A lone tryptophan lies among the nonpolar strand residues of this site, which also takes in a helical stretch and several loops. The target is a putative restriction endonuclease domain-containing protein from Gammaproteobacteria, and the binder is an antibody Fv.

Target sequence: MIALLLIEVADSSYRYDQKTKIPLYARHSIAEVWLFDLTHQSVEVYNAPQPSGYSQRQIARAGQQLSPRLLPKVVVNLTELFEP

Starting design: VH: EVQLQESGPSLVKPSQTLSLTCSVTGDTRRLLYLSWIRKFPGNKLEYMGYINFFGLAQYHPSLKSRISITRDTSKNQYYLQLNSVTTEDTATYYCASSFLRVWGAGTTVTVSS VL: DIVLTQSPATLSVTPGDSVSLSCRASQSVVSYLHWYQQKSHESPRLLIKYASTLVSGIPSRFSGSGSGTDFTLSINSVETEDFGMYFCQQSLLRPWTFGGGTKLEIK

Structure prediction before any mutation:
Amino acid sequence: MIALLLIEVADSSYRYDQKTKIPLYARHSIAEVWLFDLTHQSVEVYNAPQPSGYSQRQIARAGQQLSPRLLPKVVVNLTELFEP
Amino acid sequence: EVQLQESGPSLVKPSQTLSLTCSVTGDTRRLLYLSWIRKFPGNKLEYMGYINFFGLAQYHPSLKSRISITRDTSKNQYYLQLNSVTTEDTATYYCASSFLRVWGAGTTVTVSS
Amino acid sequence: DIVLTQSPATLSVTPGDSVSLSCRASQSVVSYLHWYQQKSHESPRLLIKYASTLVSGIPSRFSGSGSGTDFTLSINSVETEDFGMYFCQQSLLRPWTFGGGTKLEIK
Repeated sequence: MIALLLIEVADSSYRYDQKTKIPLYARHSIAEVWLFDLTHQSVEVYNAPQPSGYSQRQIARAGQQLSPRLLPKVVVNLTELFEP
Repeated sequence: EVQLQESGPSLVKPSQTLSLTCSVTGDTRRLLYLSWIRKFPGNKLEYMGYINFFGLAQYHPSLKSRISITRDTSKNQYYLQLNSVTTEDTATYYCASSFLRVWGAGTTVTVSS
Repeated sequence: DIVLTQSPATLSVTPGDSVSLSCRASQSVVSYLHWYQQKSHESPRLLIKYASTLVSGIPSRFSGSGSGTDFTLSINSVETEDFGMYFCQQSLLRPWTFGGGTKLEIK
């Protein structure tokens, strides 16, 4: 069973998640992963999984809007999400 | 941050459906997923599953055939349904915020004839 | 499922003692291991995240160590408020799992 869209949240684990969880998810063919970095108030969006890792990666911050590739009509406003 | 409070029946009969609500107040903008956890008599904790802010749920494999986690974003409420309960489902049920940082107070559910 | 085994099941101590609680994982969880405290009639409280990072607001007498499969929660000079249940939890692989708990009780 393959999940299509997965969210990971990091506060102090950002480097661990990049080095451990993201490659793990790519090997299991998880189509899209959003890694929220609560410390630096950013999100990385990974797409196109391959055994060696995701071949597509996008980073976004406050002031930007993103949509999941798998849910293109859903718009995430990062300014509001990261607003203190 | 956020505050969480579980509500629902304290007694459910075997074979019925257990339905619980988690009401969320406070700053919900950073509530990226909401988890359900239960604690059995004897202090064993079980992570039941979660629903992310896109509305996509994932469940513990042992519960997958009878569990449903849903939400109503307009009400800031999250729901747990557990079908076909038995006495083994007697537990204190908690909802918890992203990263299990904030937990509700818990609601104790007894499954008994 | 990753099984977390906590030992001892019960630990009886006098306030002022220093103690160590063990959590062993059935396979490596790297450092994705977290510690919770649950006192009677309360919800669990996160103490240590990612094996060794003390959560803001938690007393410094609590510390965590370990990586891979073997992890330890240490309490230096136990206070009366520390008695209760302690759980470890892993977040590397879904489903996330908890240990069976260690009860810290007054001797």

All structures and outcomes here are computed, and none has been checked by experiment. Binder residues are marked heavy or light and numbered sequentially along each chain; all others belong to the target. Each design is compared with the reference, the best design so far.

## Light V30Y

What does light V30Y do in CDR-L1, where valine only grazes target T20? The edit is predicted to be tolerated, and the reference stays. The tyrosine packs against T20, but this added contact seems to count for little by itself.

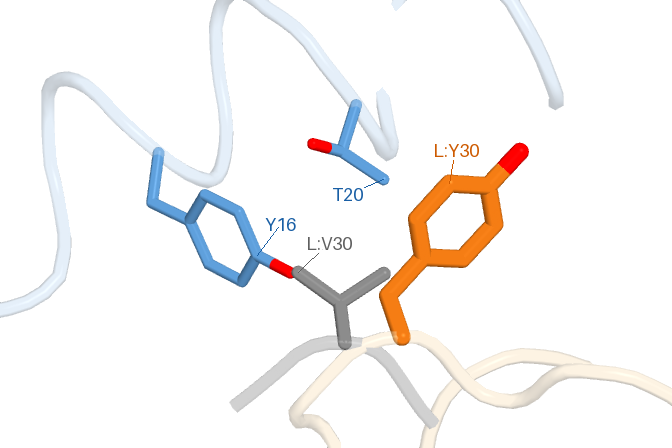
Light V30Y is shown with the old side chain in gray, the new one in orange, and target Y16 and T20 in blue. Throughout, dashed lines are the polar contacts of just the one model drawn; the text goes by what most predictions agree on, which may be fewer bonds.

## Heavy F99N

How does heavy F99N fare, replacing a CDR-H3 phenylalanine that brushes target V9 and D11? It is predicted to be advantageous, and this design becomes the reference. The asparagine forms a hydrogen bond to the backbone of V9. A small amide probably suits this accessible backbone better than a ring with little to rest on.

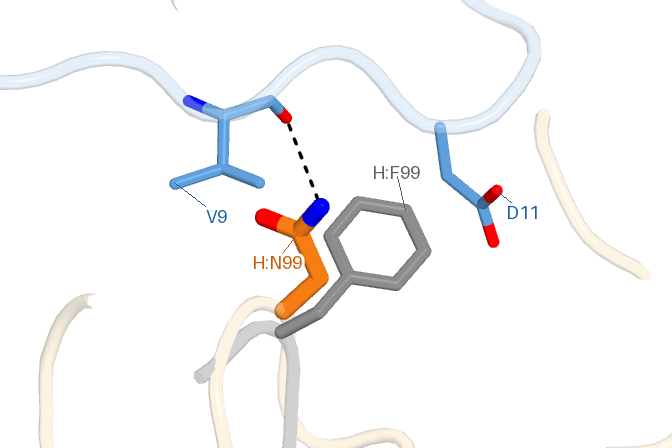
Heavy F99N is shown with target V9 and D11.

## Heavy R29K

In CDR-H1, heavy R29 lies against target E83 and P84 and hydrogen-bonds to their backbone. What follows from heavy R29K? The predicted effect is neutral, so arginine stays. Lysine keeps the E83 contacts and loses P84, suggesting that a hold on the target's last residue matters little.

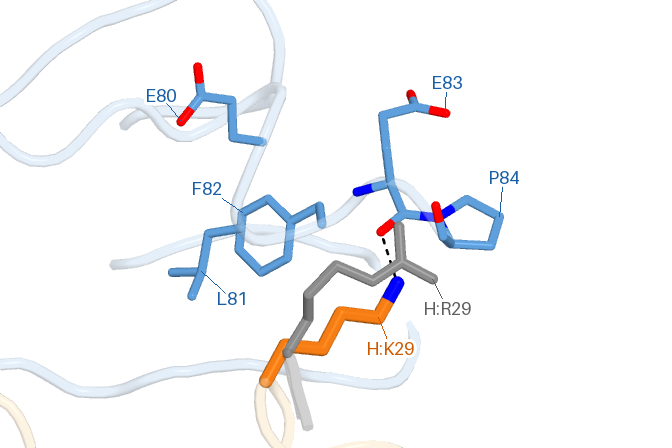
Heavy R29K appears beside target E80 through P84.

## Heavy S98T + light V30Y

What happens with heavy S98T + light V30Y, where the CDR-H3 serine skims target V9 and the valine skims T20? The calculation favors the pair, and both edits are carried forward. Threonine packs against V9 and tyrosine against T20. Light S31 gains packing and a backbone hydrogen bond with target Y16, while heavy Y33 loses contact with V9. The tyrosine alone made no difference earlier, so threonine's extra methyl group may help, but the gain could depend on the combination.

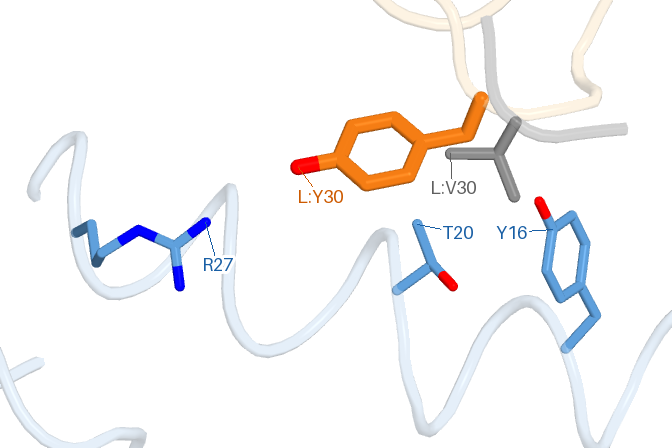
Light V30Y is drawn with target Y16, T20 and R27.

## Light Y32K

Light Y32, in CDR-L1, rests on target Y16, D17, T20 and K21 and hydrogen-bonds to D17. What is the effect of light Y32K? It is predicted to be severely damaging and is dropped. The binder can no longer be placed reliably, so its new contacts are unknown. Losing the ring and bringing a positive charge near K21 are both plausible causes.

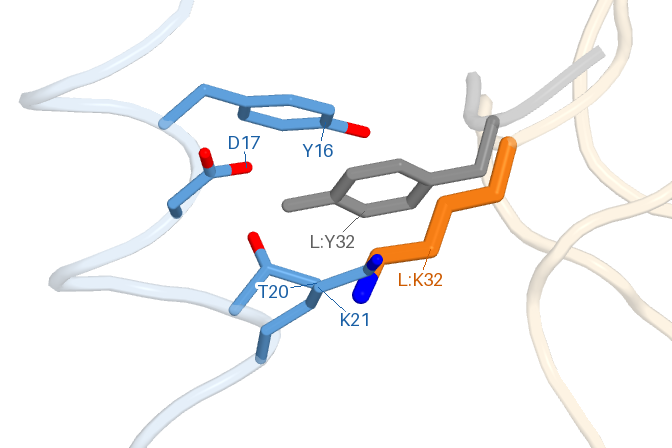
Light Y32K is overlaid on the reference pose, with target Y16, D17, T20 and K21.

## Light Y30E

How does the design respond to light Y30E, which exchanges the tyrosine on target T20 for glutamate? The predicted effect is strongly negative, and the tyrosine stays. No dependable model of the complex emerges. Since both valine and tyrosine are accommodated here, the negative charge is a likelier cause than the missing ring.

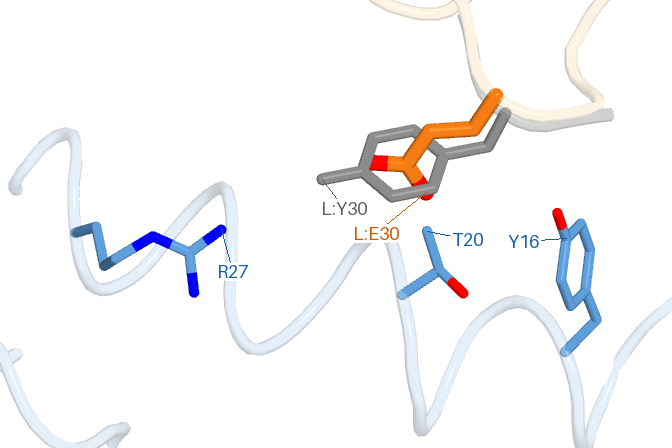
Light Y30E is laid onto the reference pose near target Y16, T20 and R27.

## Heavy R29L + L32N

What comes of heavy R29L + L32N in CDR-H1, where the arginine holds target E83 and P84 and the leucine sits against V9 and F36? This design is far inferior by the score, and neither edit is kept. Its position on the target is uncertain. A polar amide may be ill suited to V9 and F36, but the arginine's hydrogen bonds go too, and the two effects cannot be separated.

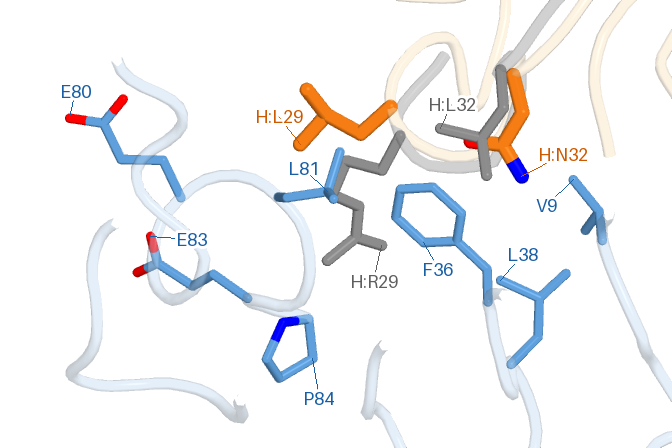
Heavy R29L + L32N is overlaid on the reference pose, with target V9, F36, L38, L81, E83 and P84.

## Light L92F

Light L92, in CDR-L3, leans on target L24. What does a larger ring do in light L92F? The calculation disfavors it, so leucine remains. Phenylalanine reaches both T20 and L24, and light Y30 picks up target Y16, but light L93 loses its contact with L24. The ring may win its place at its neighbor's expense.

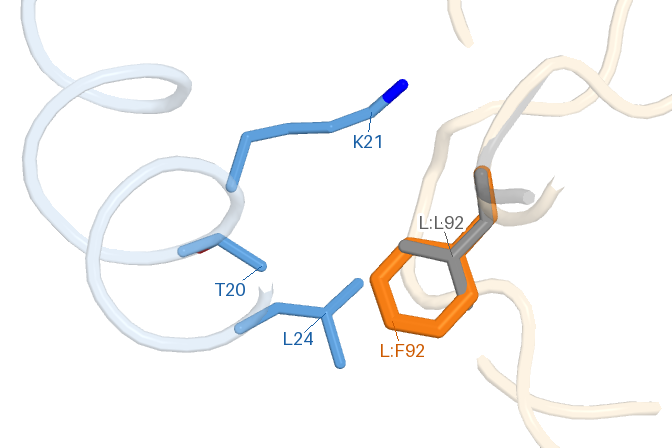
Light L92F is shown with target T20, K21 and L24.

## Heavy N52P

What happens when heavy N52P replaces a CDR-H2 asparagine that packs against target I7? The predicted effect is positive, making this design the reference. Proline itself hardly meets I7, but heavy L32 gains target L38 and L81, and heavy Y33 regains V9. Heavy R29 gives up its hydrogen bonds to E83 and P84 and its packing on P84. The benefit is probably indirect, with proline's restricted backbone helping nearby side chains settle onto nonpolar surface.

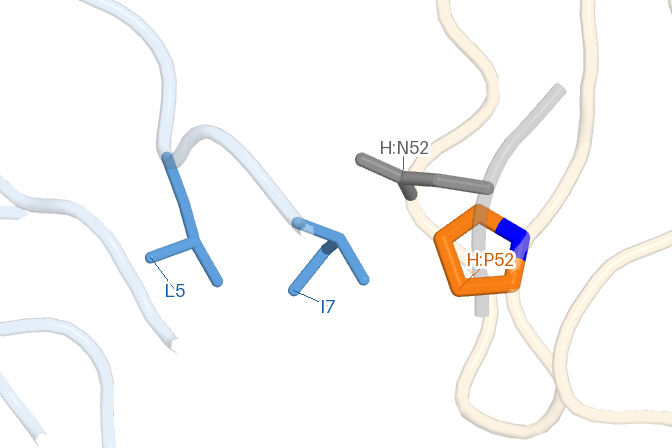
Heavy N52P appears with target L5 and I7.

## Heavy L56Y

How does heavy L56Y fare in CDR-H2, where leucine touches target L71 and V74? It is about level by the score and is not adopted. Tyrosine lies against L5 and L71, while heavy F54 takes over V74. One set of nonpolar contacts appears to replace another of similar worth.

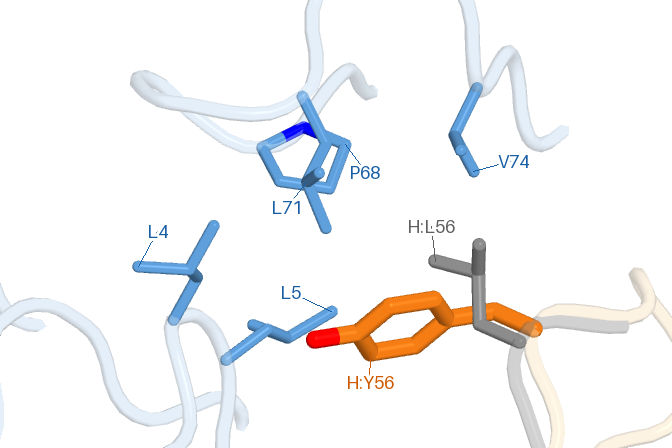
Heavy L56Y is drawn among target L4, L5, P68, L71 and V74.

## Light Y32R

Light Y32 now hydrogen-bonds to target D17 and the backbone of Y16, and packs against both as well as T20 and K21. What does light Y32R bring? The calculation strongly disfavors it, and the reference stands. Arginine packs only against K21, putting like charges close together. Light S31 loses target Y16, and light Y50 trades its hydrogen bond to S13 for contact with Y14. Repulsion and lost packing likely combine, which would also fit the lysine result.

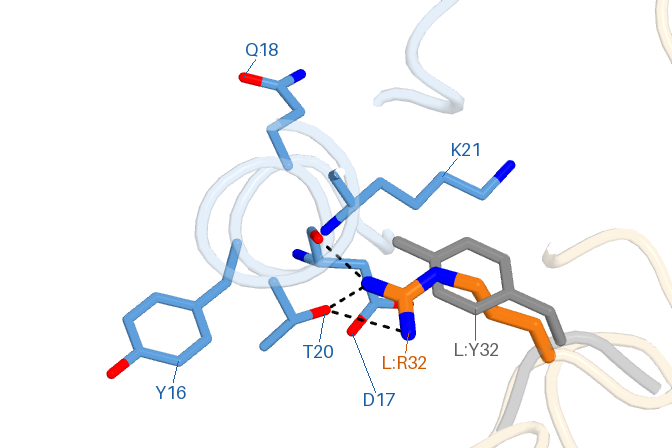
Light Y32R is shown with target Y16, D17, Q18, T20 and K21.

## Heavy T98S + light Y32F

What follows from heavy T98S + light Y32F, which takes a methyl from the threonine on target V9 and the hydroxyl from the tyrosine on Y16, D17, T20 and K21? The pair is predicted to be tolerated, leaving the reference unchanged. Serine only grazes V9, and phenylalanine sits against D17, Q18 and K21. Light S31 loses Y16 and light Y50 loses its bond to S13, but light Y50 gains D11 and Y14, and light L92 gains K21. The new packing may offset the losses.

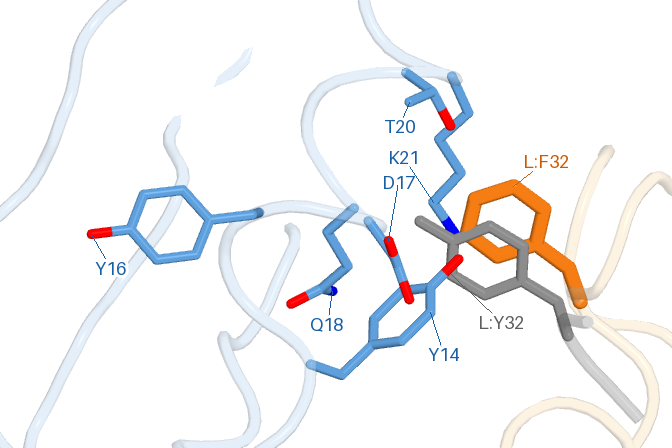
Light Y32F appears with target Y14, Y16, D17, Q18, T20 and K21.

## Heavy P52K

What does heavy P52K do where proline makes only glancing contact with target I7? The design is inferior by the score, so proline stays. Lysine and heavy F53 both pack against I7, and heavy F54 gains V74 but loses the target's tryptophan, W34. Light R94 also lets go of L6 and the backbone of I7. A long, charged side chain seems to unsettle its neighbors on this nonpolar patch.

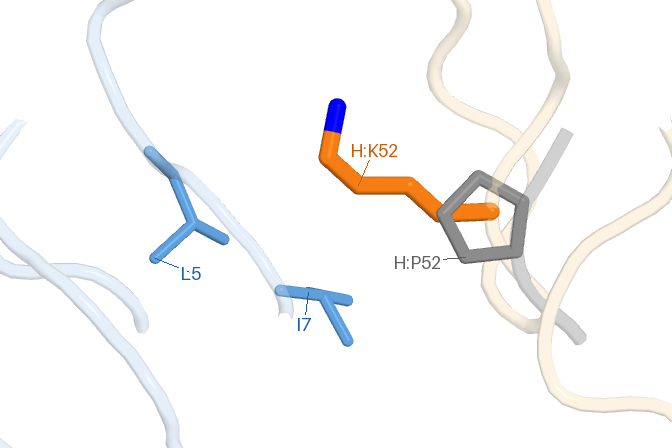
Heavy P52K is drawn beside target L5 and I7.

## Heavy Y33N + light Y30L

How does heavy Y33N + light Y30L turn out, removing a CDR-H1 tyrosine from target V9 and a CDR-L1 tyrosine from T20? It is predicted to be highly damaging and is set aside. The model gives no trustworthy placement. Because valine is acceptable at light 30, suspicion falls more on the heavy edit, though neither is tested alone.

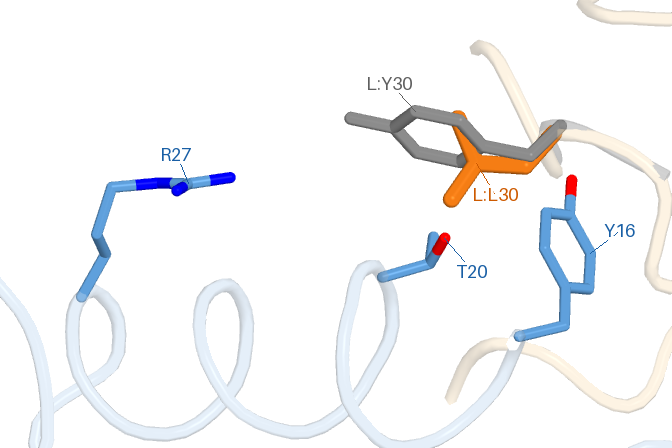
Light Y30L is laid onto the reference pose, with target Y16, T20 and R27.

## Light S31L

In CDR-L1, light S31 touches target Y16 and hydrogen-bonds to it through its own backbone. What changes with light S31L? The calculation has no clear preference, and serine is retained. Leucine makes the same contacts, probably because a backbone hydrogen bond asks little of the side chain.

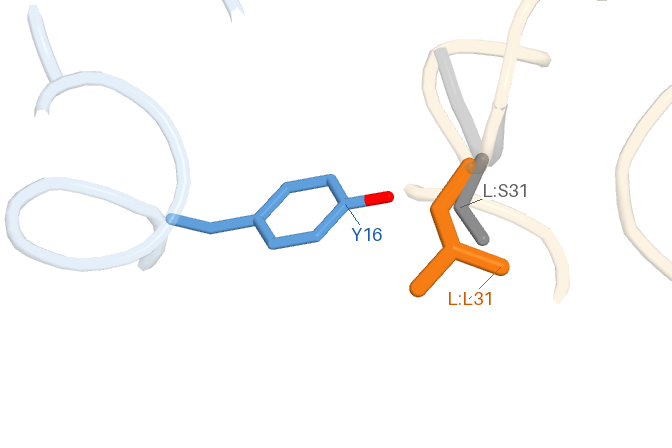
Light S31L is shown next to target Y16.

## Light Y32F

What does light Y32F do alone, given that the tyrosine covers target Y16, D17, T20 and K21 and hydrogen-bonds to the first two? It is predicted to be tolerated, without displacing the reference. Phenylalanine keeps the packing, although those hydrogen bonds and the one from light S31 disappear. Set beside lysine and arginine, this suggests that the uncharged ring matters much more than the hydroxyl.

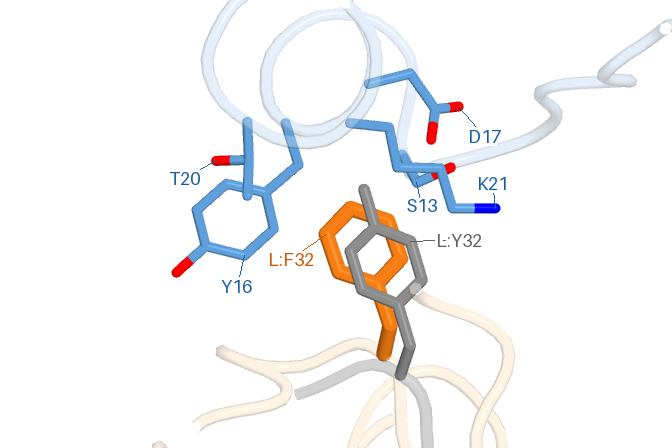
Light Y32F is drawn with target S13, Y16, D17, T20 and K21.

## Light L93E

How does light L93E fare in CDR-L3, where leucine nestles against target L24 and Y25? The predicted effect is negative, and leucine stays. Glutamate finds no lasting partner, likely because a carboxylate is a poor match for this nonpolar surface. Hydrogen bonds from light Y32 to Y16 and from light L92 to Y25 also vanish, although light Y50 gains contact with D11.

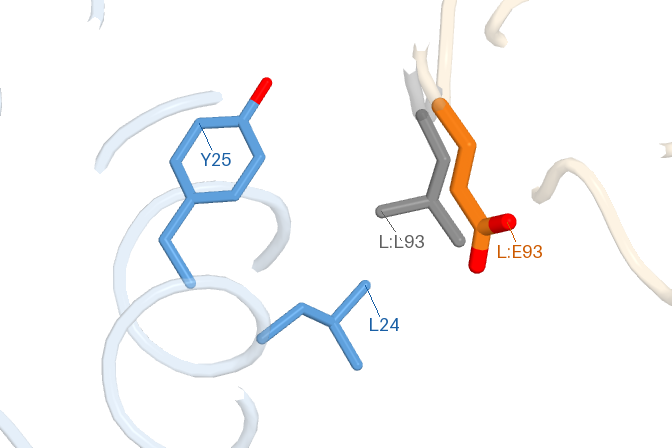
Light L93E appears beside target L24 and Y25.

## Heavy R29M + P52R

What results from heavy R29M + P52R, when the arginine now just brushes target L81 and the proline just brushes I7? The pair is strongly disfavored by the calculation and is not kept. Methionine skims E80 and L81, while the new arginine packs against I7 and hydrogen-bonds to the backbone of L5. The binder shifts, with heavy F54 losing W34 and V76 and heavy L56 losing V74. The resemblance to heavy P52K points toward position 52, though the methionine may contribute.

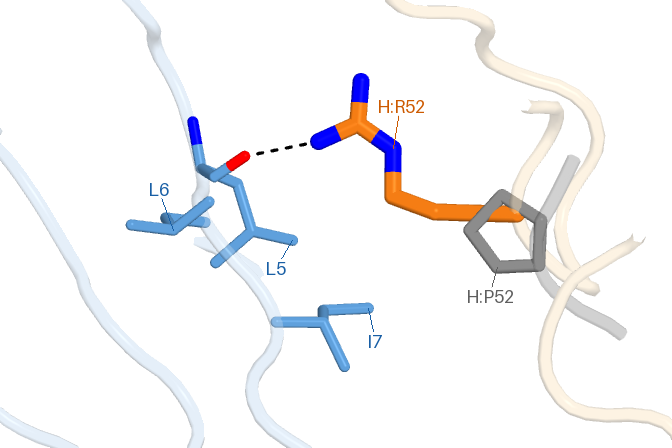
Heavy P52R is shown with target L5, L6 and I7.

## What the target asks of a binder

The best design overall carries heavy N52P + S98T + F99N and light V30Y. It is far superior to the start by the score, and its interface is predicted with confidence.

Final design: VH: EVQLQESGPSLVKPSQTLSLTCSVTGDTRRLLYLSWIRKFPGNKLEYMGYIPFFGLAQYHPSLKSRISITRDTSKNQYYLQLNSVTTEDTATYYCASTNLRVWGAGTTVTVSS VL: DIVLTQSPATLSVTPGDSVSLSCRASQSVYSYLHWYQQKSHESPRLLIKYASTLVSGIPSRFSGSGSGTDFTLSINSVETEDFGMYFCQQSLLRPWTFGGGTKLEIK

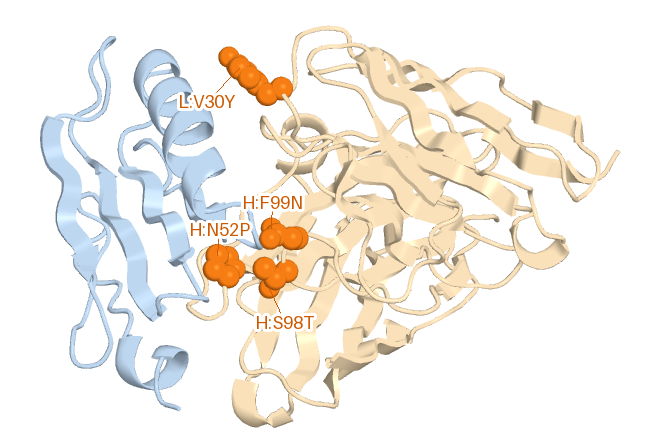
The whole final complex is shown with the target in pale blue, the binder in pale orange, and side chains that differ from the start as orange spheres.

On the target's strands and nearby residues, the predictions favor nonpolar cover. Heavy L32, Y33 and T98 gather at V9, heavy F53 meets F36, V76 and L81, and heavy F54 lies against L5, I7, W34 and V76. Heavy 56 accepts leucine or tyrosine. Of the residues tried, proline does best at heavy 52, and asparagine, bonding to the backbone of V9, at heavy 99.

Along the target's helix, the predictions favor an aromatic ring at light 32, with or without its hydroxyl, and leucines at light 92 and 93 against L24. Light Y30 covers T20, and light 31 takes serine or leucine. Light K49 adds a salt bridge to D11 and light Y50 a hydrogen bond to S13, though no edit tests either.

The predictions argue against positive charge at light 32, glutamate at light 30 or 93, phenylalanine at light 92, and long, charged side chains at heavy 52. Asparagine at heavy 32 or 33 is also suspect, on the evidence of paired edits only. An added contact does not ensure a predicted gain, especially when neighboring residues lose theirs.